Substitutions in a nanobody directed at a Winogradskyella psychrotolerans protein

The target is a secretion system C-terminal sorting domain-containing protein, possibly one domain of it: MNIYPNPVSDNLFISKPNSEVLDVVLYDIYGNSVLQQKTIGESVDVSILTEGIYFIEISSENGRRIQKIIKA

The starting nanobody (VHH) is: QVQLVESGGGLVQAGGSLRLSCAVSGRTSSIYVVGWFRQAPGKEREFVAGILWSSGGWYVADSAKGRFTISRDNAKNSVYLQMDSLKPEDTALYYCAAKRRSRGYDSRGAEEYHYWGQGTQVTVSS

The two are predicted to dock like this:
Amino acid sequence: MNIYPNPVSDNLFISKPNSEVLDVVLYDIYGNSVLQQKTIGESVDVSILTEGIYFIEISSENGRRIQKIIKA
Amino acid sequence: QVQLVESGGGLVQAGGSLRLSCAVSGRTSSIYVVGWFRQAPGKEREFVAGILWSSGGWYVADSAKGRFTISRDNAKNSVYLQMDSLKPEDTALYYCAAKRRSRGYDSRGAEEYHYWGQGTQVTVSS
């Protein structure tokens, strides 16, 4: 599973080997959730977020991953 | 031009639930975000929740987290605010609002929203 681009301006893309439902949550540096999306698709629209550092959590039946994202 | 019409407000006891509806009409292709704001007497308008019109991504204010859920029905061009575990401090006039795309702006600020409904009153008794 790859998450790109980083830094990101508008859309984060999630590259994975299978089609599964993803629960996506972005958190600010204080741990507050600032955006949520449930998707089977390949992208998350982050254009409403201000510039800064965020953490993206991606969860599915097959696991969970957290990654730092820089919003430009 | 975009028009927004709220409904579903009313009187409810603390701990109860209400579902607010926002019917969206007009040039809906220009809409980027639909949000809910509320205003209690003597207070400034406060962001409650927002949903991205095309992607369905959503975000909720800390005061509403875990209690309020925002959703949309694209077939009916409607946005809903499900309010559970209501408290007396949730008493306010609730507004539906919509904004067009803009770069780098705070999407929780009321001044960023271009179109507004007339509001629906929610009163929570203890």
């Amino acid at each position: 599973m790859n998450i790109y681009p980083n830094p990101v301006s508008d859309n984060l893309f999630i590259s994975k080997p299978n089609s599964e439902v993803l629960d996506v949550v972005l958190y600010d540096i204080y741990g507050n959730s600032v955006l949520q999306q449930k998707t089977i698709g390949e992208s998350v629209d982050v254009s409403i977020l201000t510039e800064g550092i965020y953490f993206i959590e991606i969860s599915s039946e097959n696991g969970r991953r957290i990654q730092k994202i820089i919003k430009a | 031009q975009v028009q927004l019409v709220e409904s579903g407000g009313g009187l409810v006891q603390a701990g109860g639930s209400l579902r607010l509806s926002c019917a969206v009409s007009g040039r809906t292709s220009s809409i980027y975000v639909v949000g809910w704001f509320r205003q209690a007497p003597g207070k400034e308008r406060e962001f409650v929740a927002g949903i991205l019109w095309s992607s369905g991504g959503w975000y909720v204010a800390d005061s509403a987290k875990g209690r309020f859920t925002i959703s949309r029905d694209n077939a009916k061009n409607s946005v809903y605010l499900q309010m559970d575990s209501l408290k007396p401090e949730d008493t306010a006039l609730y507004y539906c609002a919509a904004k067009r795309r803009s770069r780098g702006y705070d999407s929780r600020g009321a001044e960023e929203y271009h179109y507004w409904g007339q509001g629906t009153q929610v009163t929570v008794s203890s």

The site comprises target strand residues Val34 to Lys38 and Asp45, with loop residues Asp10, Ser33, Ser47, Ile48 and Thr50. The nanobody meets it through all three complementarity-determining regions (CDRs) and framework Lys65, which hydrogen-bonds to target Ser33. Numbering is sequential along each chain, and all substitutions are in the nanobody. Structures and changes in binding are computed from modelled interfaces, not measured. The starting design is the first running best.

Mutant 1. R101Y with S107T, both in CDR3, is predicted to be severely damaging. Originally, Arg101 hydrogen-bonds to target Ser47 and Ser107 grazes target Ile48. Tyrosine lacks arginine's charge and flexible reach, which may matter here. The mutant cannot be placed reliably on the target, so its new contacts are unknown.

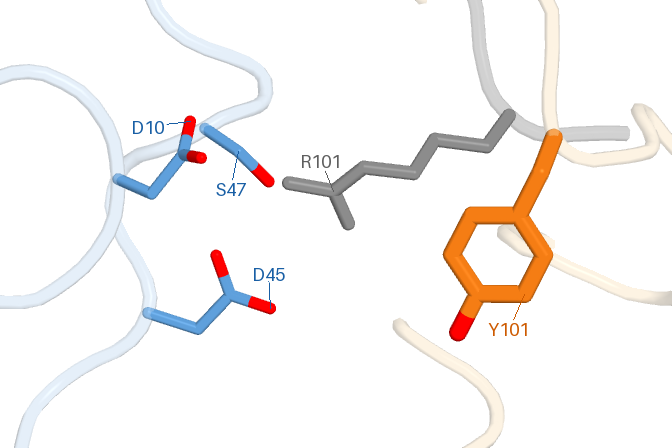
R101Y overlaid on the earlier pose near target Asp10, Asp45 and Ser47, with the old side chain gray, the new one orange and target residues blue. The close-ups each come from a single predicted structure, whose polar contacts are dashed; the description keeps to bonds found in a majority of the models.

Mutant 2. With G57K and Y105D, predicted affinity is far lower. Gly57 in CDR2 lies lightly against target Leu35, Gln36 and Gln37, while Tyr105 in CDR3 brushes target Ile48. No dependable pose emerges, but both substitutions bring charge near hydrophobic side chains, plausibly a poor match.

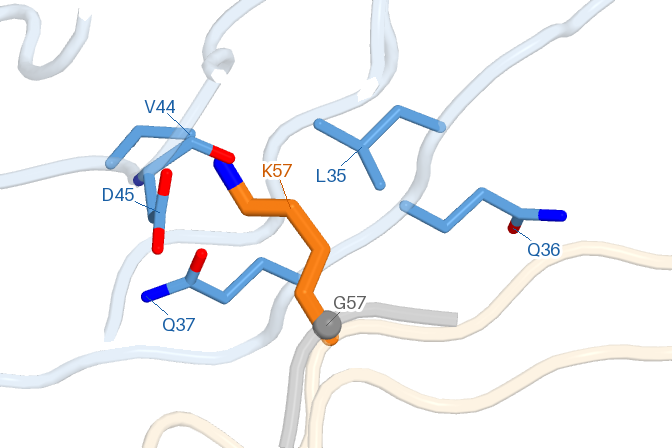
G57K overlaid on the earlier pose near target Leu35, Gln36 and Gln37.

Mutant 3. The CDR2 pair L52Y and W58Y lowers predicted affinity. Leu52 rests against target Asp45 and Ile48. Trp58 covers target Gln36 and Gln37 and forms a backbone-to-backbone hydrogen bond with Gln36. The new pose is uncertain; tyrosine may be too bulky at 52 or too small at 58.

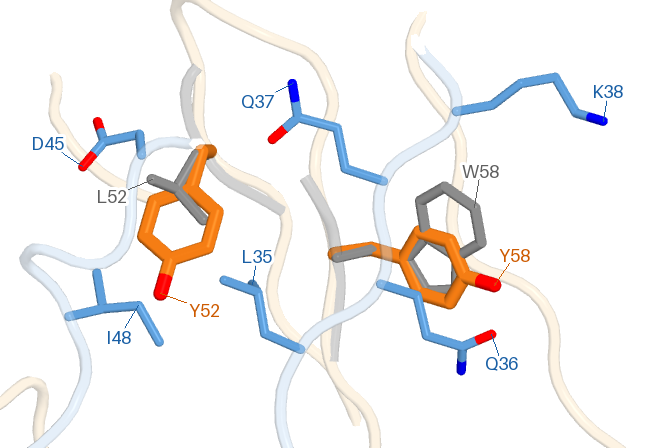
L52Y and W58Y overlaid on the earlier pose near target Gln36, Gln37, Asp45 and Ile48.

Mutant 4. W58Y combined with S107Y is predicted to be damaging, and its contacts are unresolved. Tyrosine could still make the backbone bond at 58, but offers the target glutamines less surface than tryptophan. The larger side chain at 107, beside target Ile48, might also contribute.

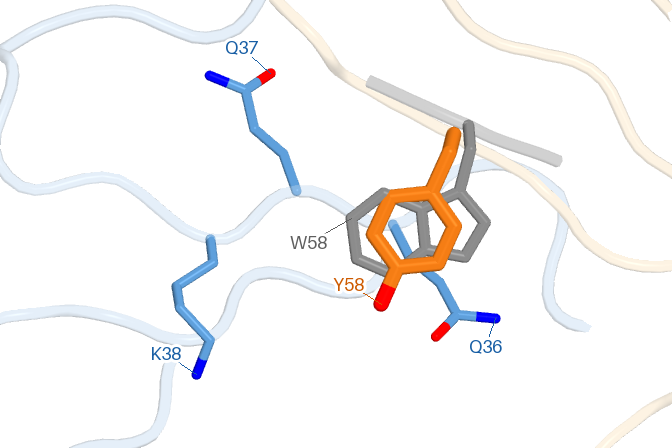
W58Y beside target Gln36, Gln37 and Lys38.

Mutant 5. For L52P with S107T, predicted affinity falls sharply and no reliable pose is found. Proline restricts the backbone and removes its amide hydrogen, so it may distort CDR2 as well as forfeit leucine's contact with target Asp45 and Ile48. The effect of Thr107 cannot be separated.

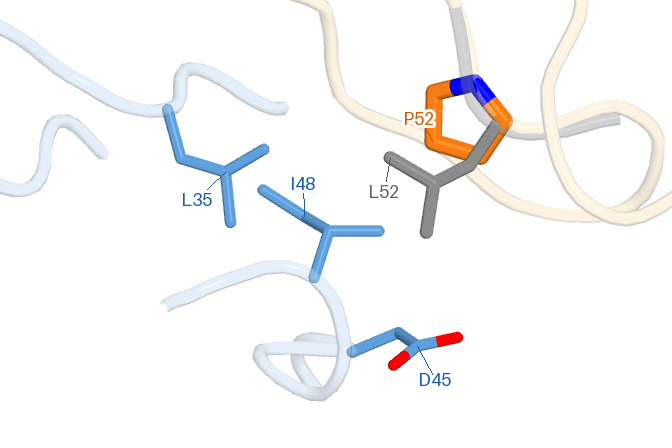
L52P overlaid on the earlier pose near target Leu35, Asp45 and Ile48.

Mutant 6. G57Q and S107I together are predicted to be highly damaging. Both enlarge small residues that only skim the target, at its strand and at Ile48 respectively. Crowding next to nanobody Trp58 is one possible cause, although the pose is too uncertain to show it.

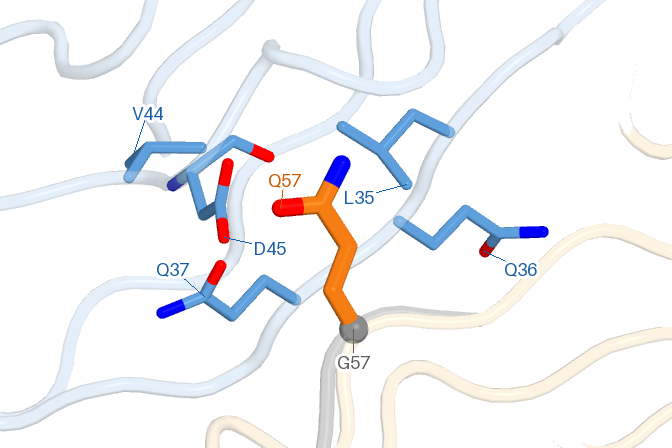
G57Q overlaid on the earlier pose near target Leu35, Gln36 and Gln37.

Mutant 7. Y32H with R108Y gives lower predicted affinity and no settled pose. Tyr32 in CDR1 hydrogen-bonds to target Ser47 and the Ile48 backbone while also lying against Ile48. The shorter histidine may not manage all these roles. Arg108 in CDR3 has only glancing contact with target Ser33 and Val34.

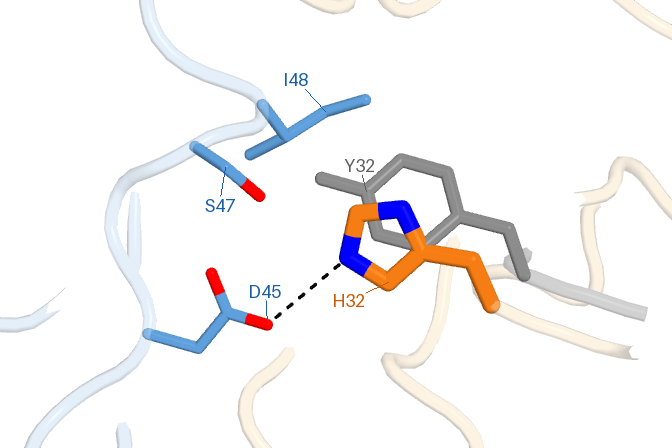
Y32H beside target Asp45, Ser47 and Ile48.

Mutant 8. With Y59L and R101N, predicted affinity is much lower. The ring of Tyr59 in CDR2 sits against target Leu35 and Ile48. Leucine keeps hydrophobicity but loses the flat face, and asparagine may fall short of target Ser47. Without a trustworthy pose, both explanations remain inferences.

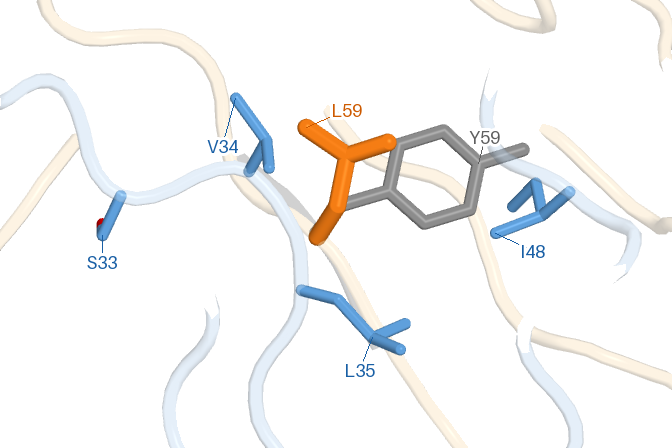
Y59L beside target Val34, Leu35 and Ile48.

Mutant 9. W58Q plus Y59F is predicted to be strongly damaging, leaving the placement undetermined. Phenylalanine preserves the ring that meets target Leu35 and Ile48, whereas glutamine removes the one covering target Gln36 and Gln37. W58Q is the more drastic change chemically, but loss of the Tyr59 hydroxyl could also matter.

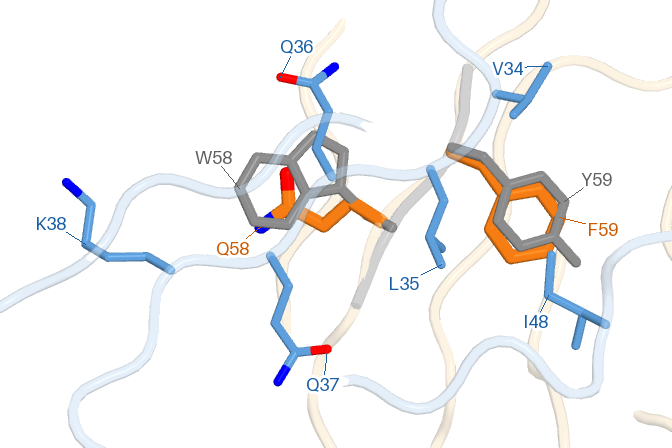
W58Q and Y59F overlaid on the earlier pose near target Leu35, Gln36, Gln37 and Ile48.

Mutant 10. Predicted affinity for G57T with S107Y is lower, and the model settles on no clear pose. Branched threonine may fit poorly where glycine approaches the target strand. Tyr107 has now appeared with different partners, so a cost of its own near target Ile48 is possible but unproven.

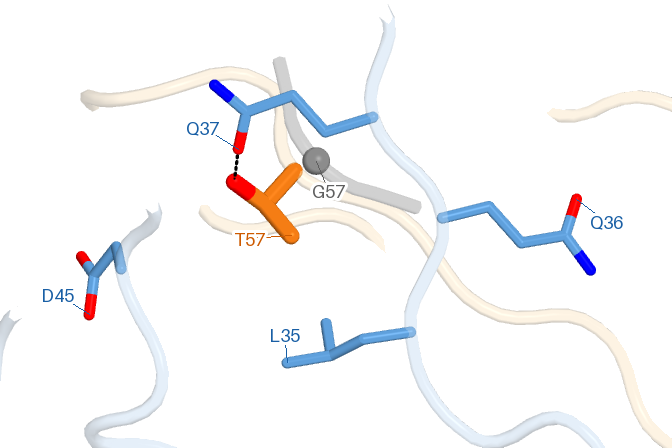
G57T beside target Leu35, Gln36 and Gln37.

Mutant 11. Y32V with Y105N brings a large drop in predicted affinity. Valine cannot reproduce the side-chain hydrogen bonding of Tyr32 at the target's Ser47–Ile48 loop, while asparagine replaces a ring that only brushes Ile48. The new contacts are unknown, but position 32 has more to lose.

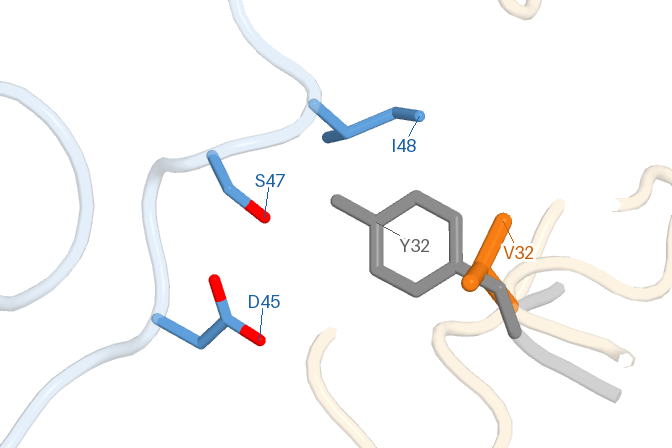
Y32V beside target Asp45, Ser47 and Ile48.

Mutant 12. Y32H paired with G57Y is predicted to be very damaging and yields no credible pose. The loss exceeds that of mutant 7, which shares His32. This would fit a ring at 57 crowding the target strand, although the mutants also differ at 108.

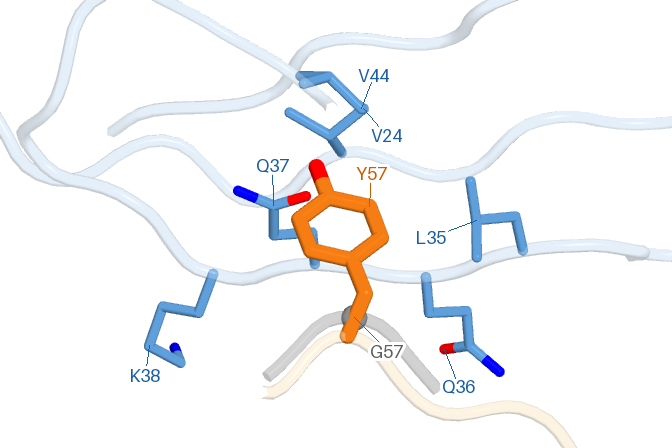
G57Y overlaid on the earlier pose near target Leu35, Gln36, Gln37 and Val44.

Mutant 13. S107A with R108K is predicted to be advantageous. Ala107 nestles against target Ile48, which serine only grazed, while Lys108 makes no persistent contact where arginine skimmed target Ser33 and Val34. Removing a hydroxyl beside a hydrophobic side chain plausibly helps, though neither substitution is tested alone. Both are carried forward in the new running best.

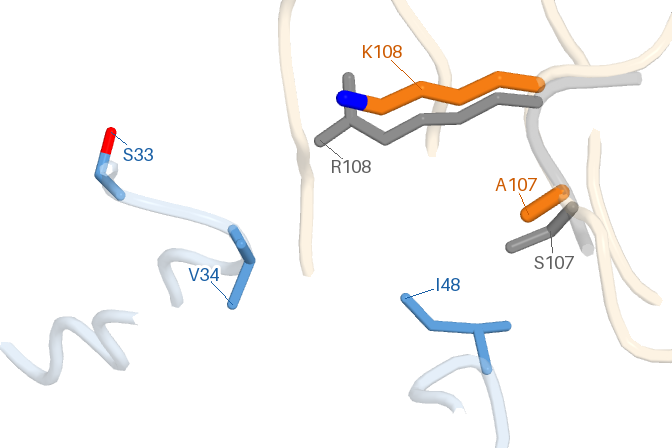
S107A and R108K beside target Ser33, Val34 and Ile48.

Mutant 14. Adding Y32S and S54D makes predicted affinity far lower than that of the running best, with no reliable pose. Serine keeps a hydroxyl but probably cannot reach the partners of Tyr32, target Ser47 and Ile48. Ser54 in CDR2 has no stable target contact, though aspartate there might be repelled by target Asp45.

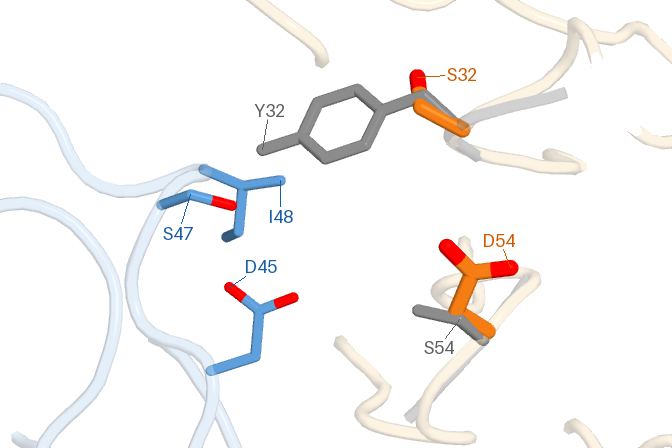
Y32S and S54D overlaid on the earlier pose near target Asp45, Ser47 and Ile48.

Mutant 15. G57D with Y59M is predicted to be severely damaging. Aspartate puts charge beside the target strand, and flexible methionine replaces the ring against target Leu35 and Ile48. The pose is unresolved, but losses with such varied residues at 57 suggest a need for glycine's size or backbone freedom.

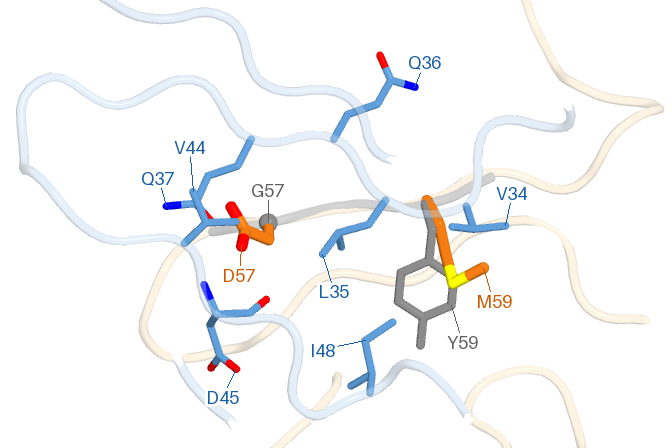
G57D and Y59M overlaid on the earlier pose near target Leu35, Gln36, Gln37 and Ile48.

Mutant 16. With Y105N and A107F, predicted affinity is higher. Phe107 contacts both target Leu35 and Ile48, where alanine reached only Ile48, and Asn105 sits more closely against Ile48 than tyrosine did. Nanobody Tyr59 leaves Leu35 and Ile48 for target Val34. Phenylalanine appears to take over this hydrophobic patch, perhaps with room made by the smaller Asn105, but their contributions are not isolated. The result also points to Y32V as the likelier liability in mutant 11. Both substitutions are retained.

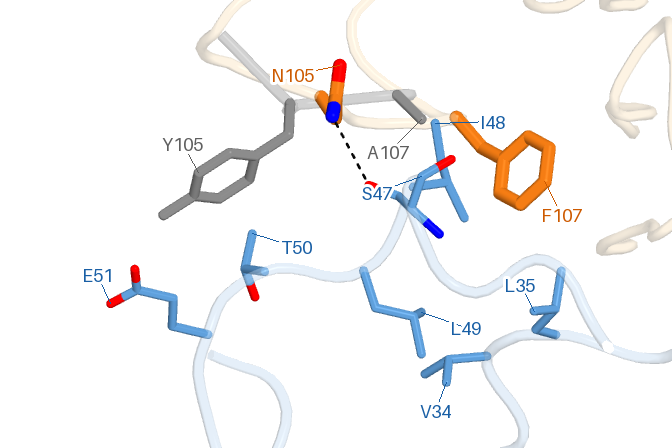
Y105N and A107F beside target Val34, Leu35 and Ile48.

Mutant 16 is the best design overall, differing from the start by Y105N, S107F and R108K. Its predicted affinity is far higher than that of the starting design, and its interface is modelled with moderate confidence.

Its sequence is: QVQLVESGGGLVQAGGSLRLSCAVSGRTSSIYVVGWFRQAPGKEREFVAGILWSSGGWYVADSAKGRFTISRDNAKNSVYLQMDSLKPEDTALYYCAAKRRSRGNDFKGAEEYHYWGQGTQVTVSS

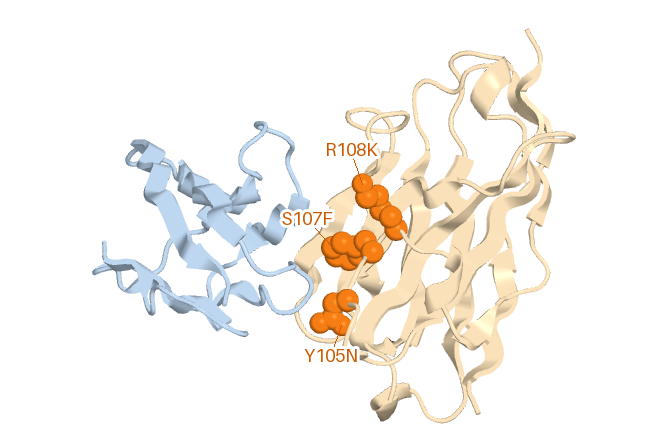
The final complex, with the target pale blue, the nanobody pale orange and side chains that differ from the start as orange spheres.

The predictions favor a binder that surrounds target Ile48, here with Tyr32, Leu52, Asn105 and Phe107. Position 107 appears to suit a nonpolar side chain, with phenylalanine extending to target Leu35. Threonine, isoleucine and tyrosine there occur only in mutants with lower predicted affinity, always alongside another substitution.

Around this patch, the predictions favor tyrosine at 32 for hydrogen bonds to the target's Ser47–Ile48 loop, and tryptophan at 58 to cover target Gln36 and Gln37 beside the backbone bond. In the final model, Tyr59 lies against target Ser33 and Val34, and Leu52 and Ser55 against target Asp45. Lys65 hydrogen-bonds to target Ser33, and Arg101 supplies the positive charge for a salt bridge with target Asp10. The changes to avoid, as far as paired substitutions can show, are adding a side chain at 57, shrinking Tyr32 or Trp58, and replacing Leu52, Tyr59 or Arg101.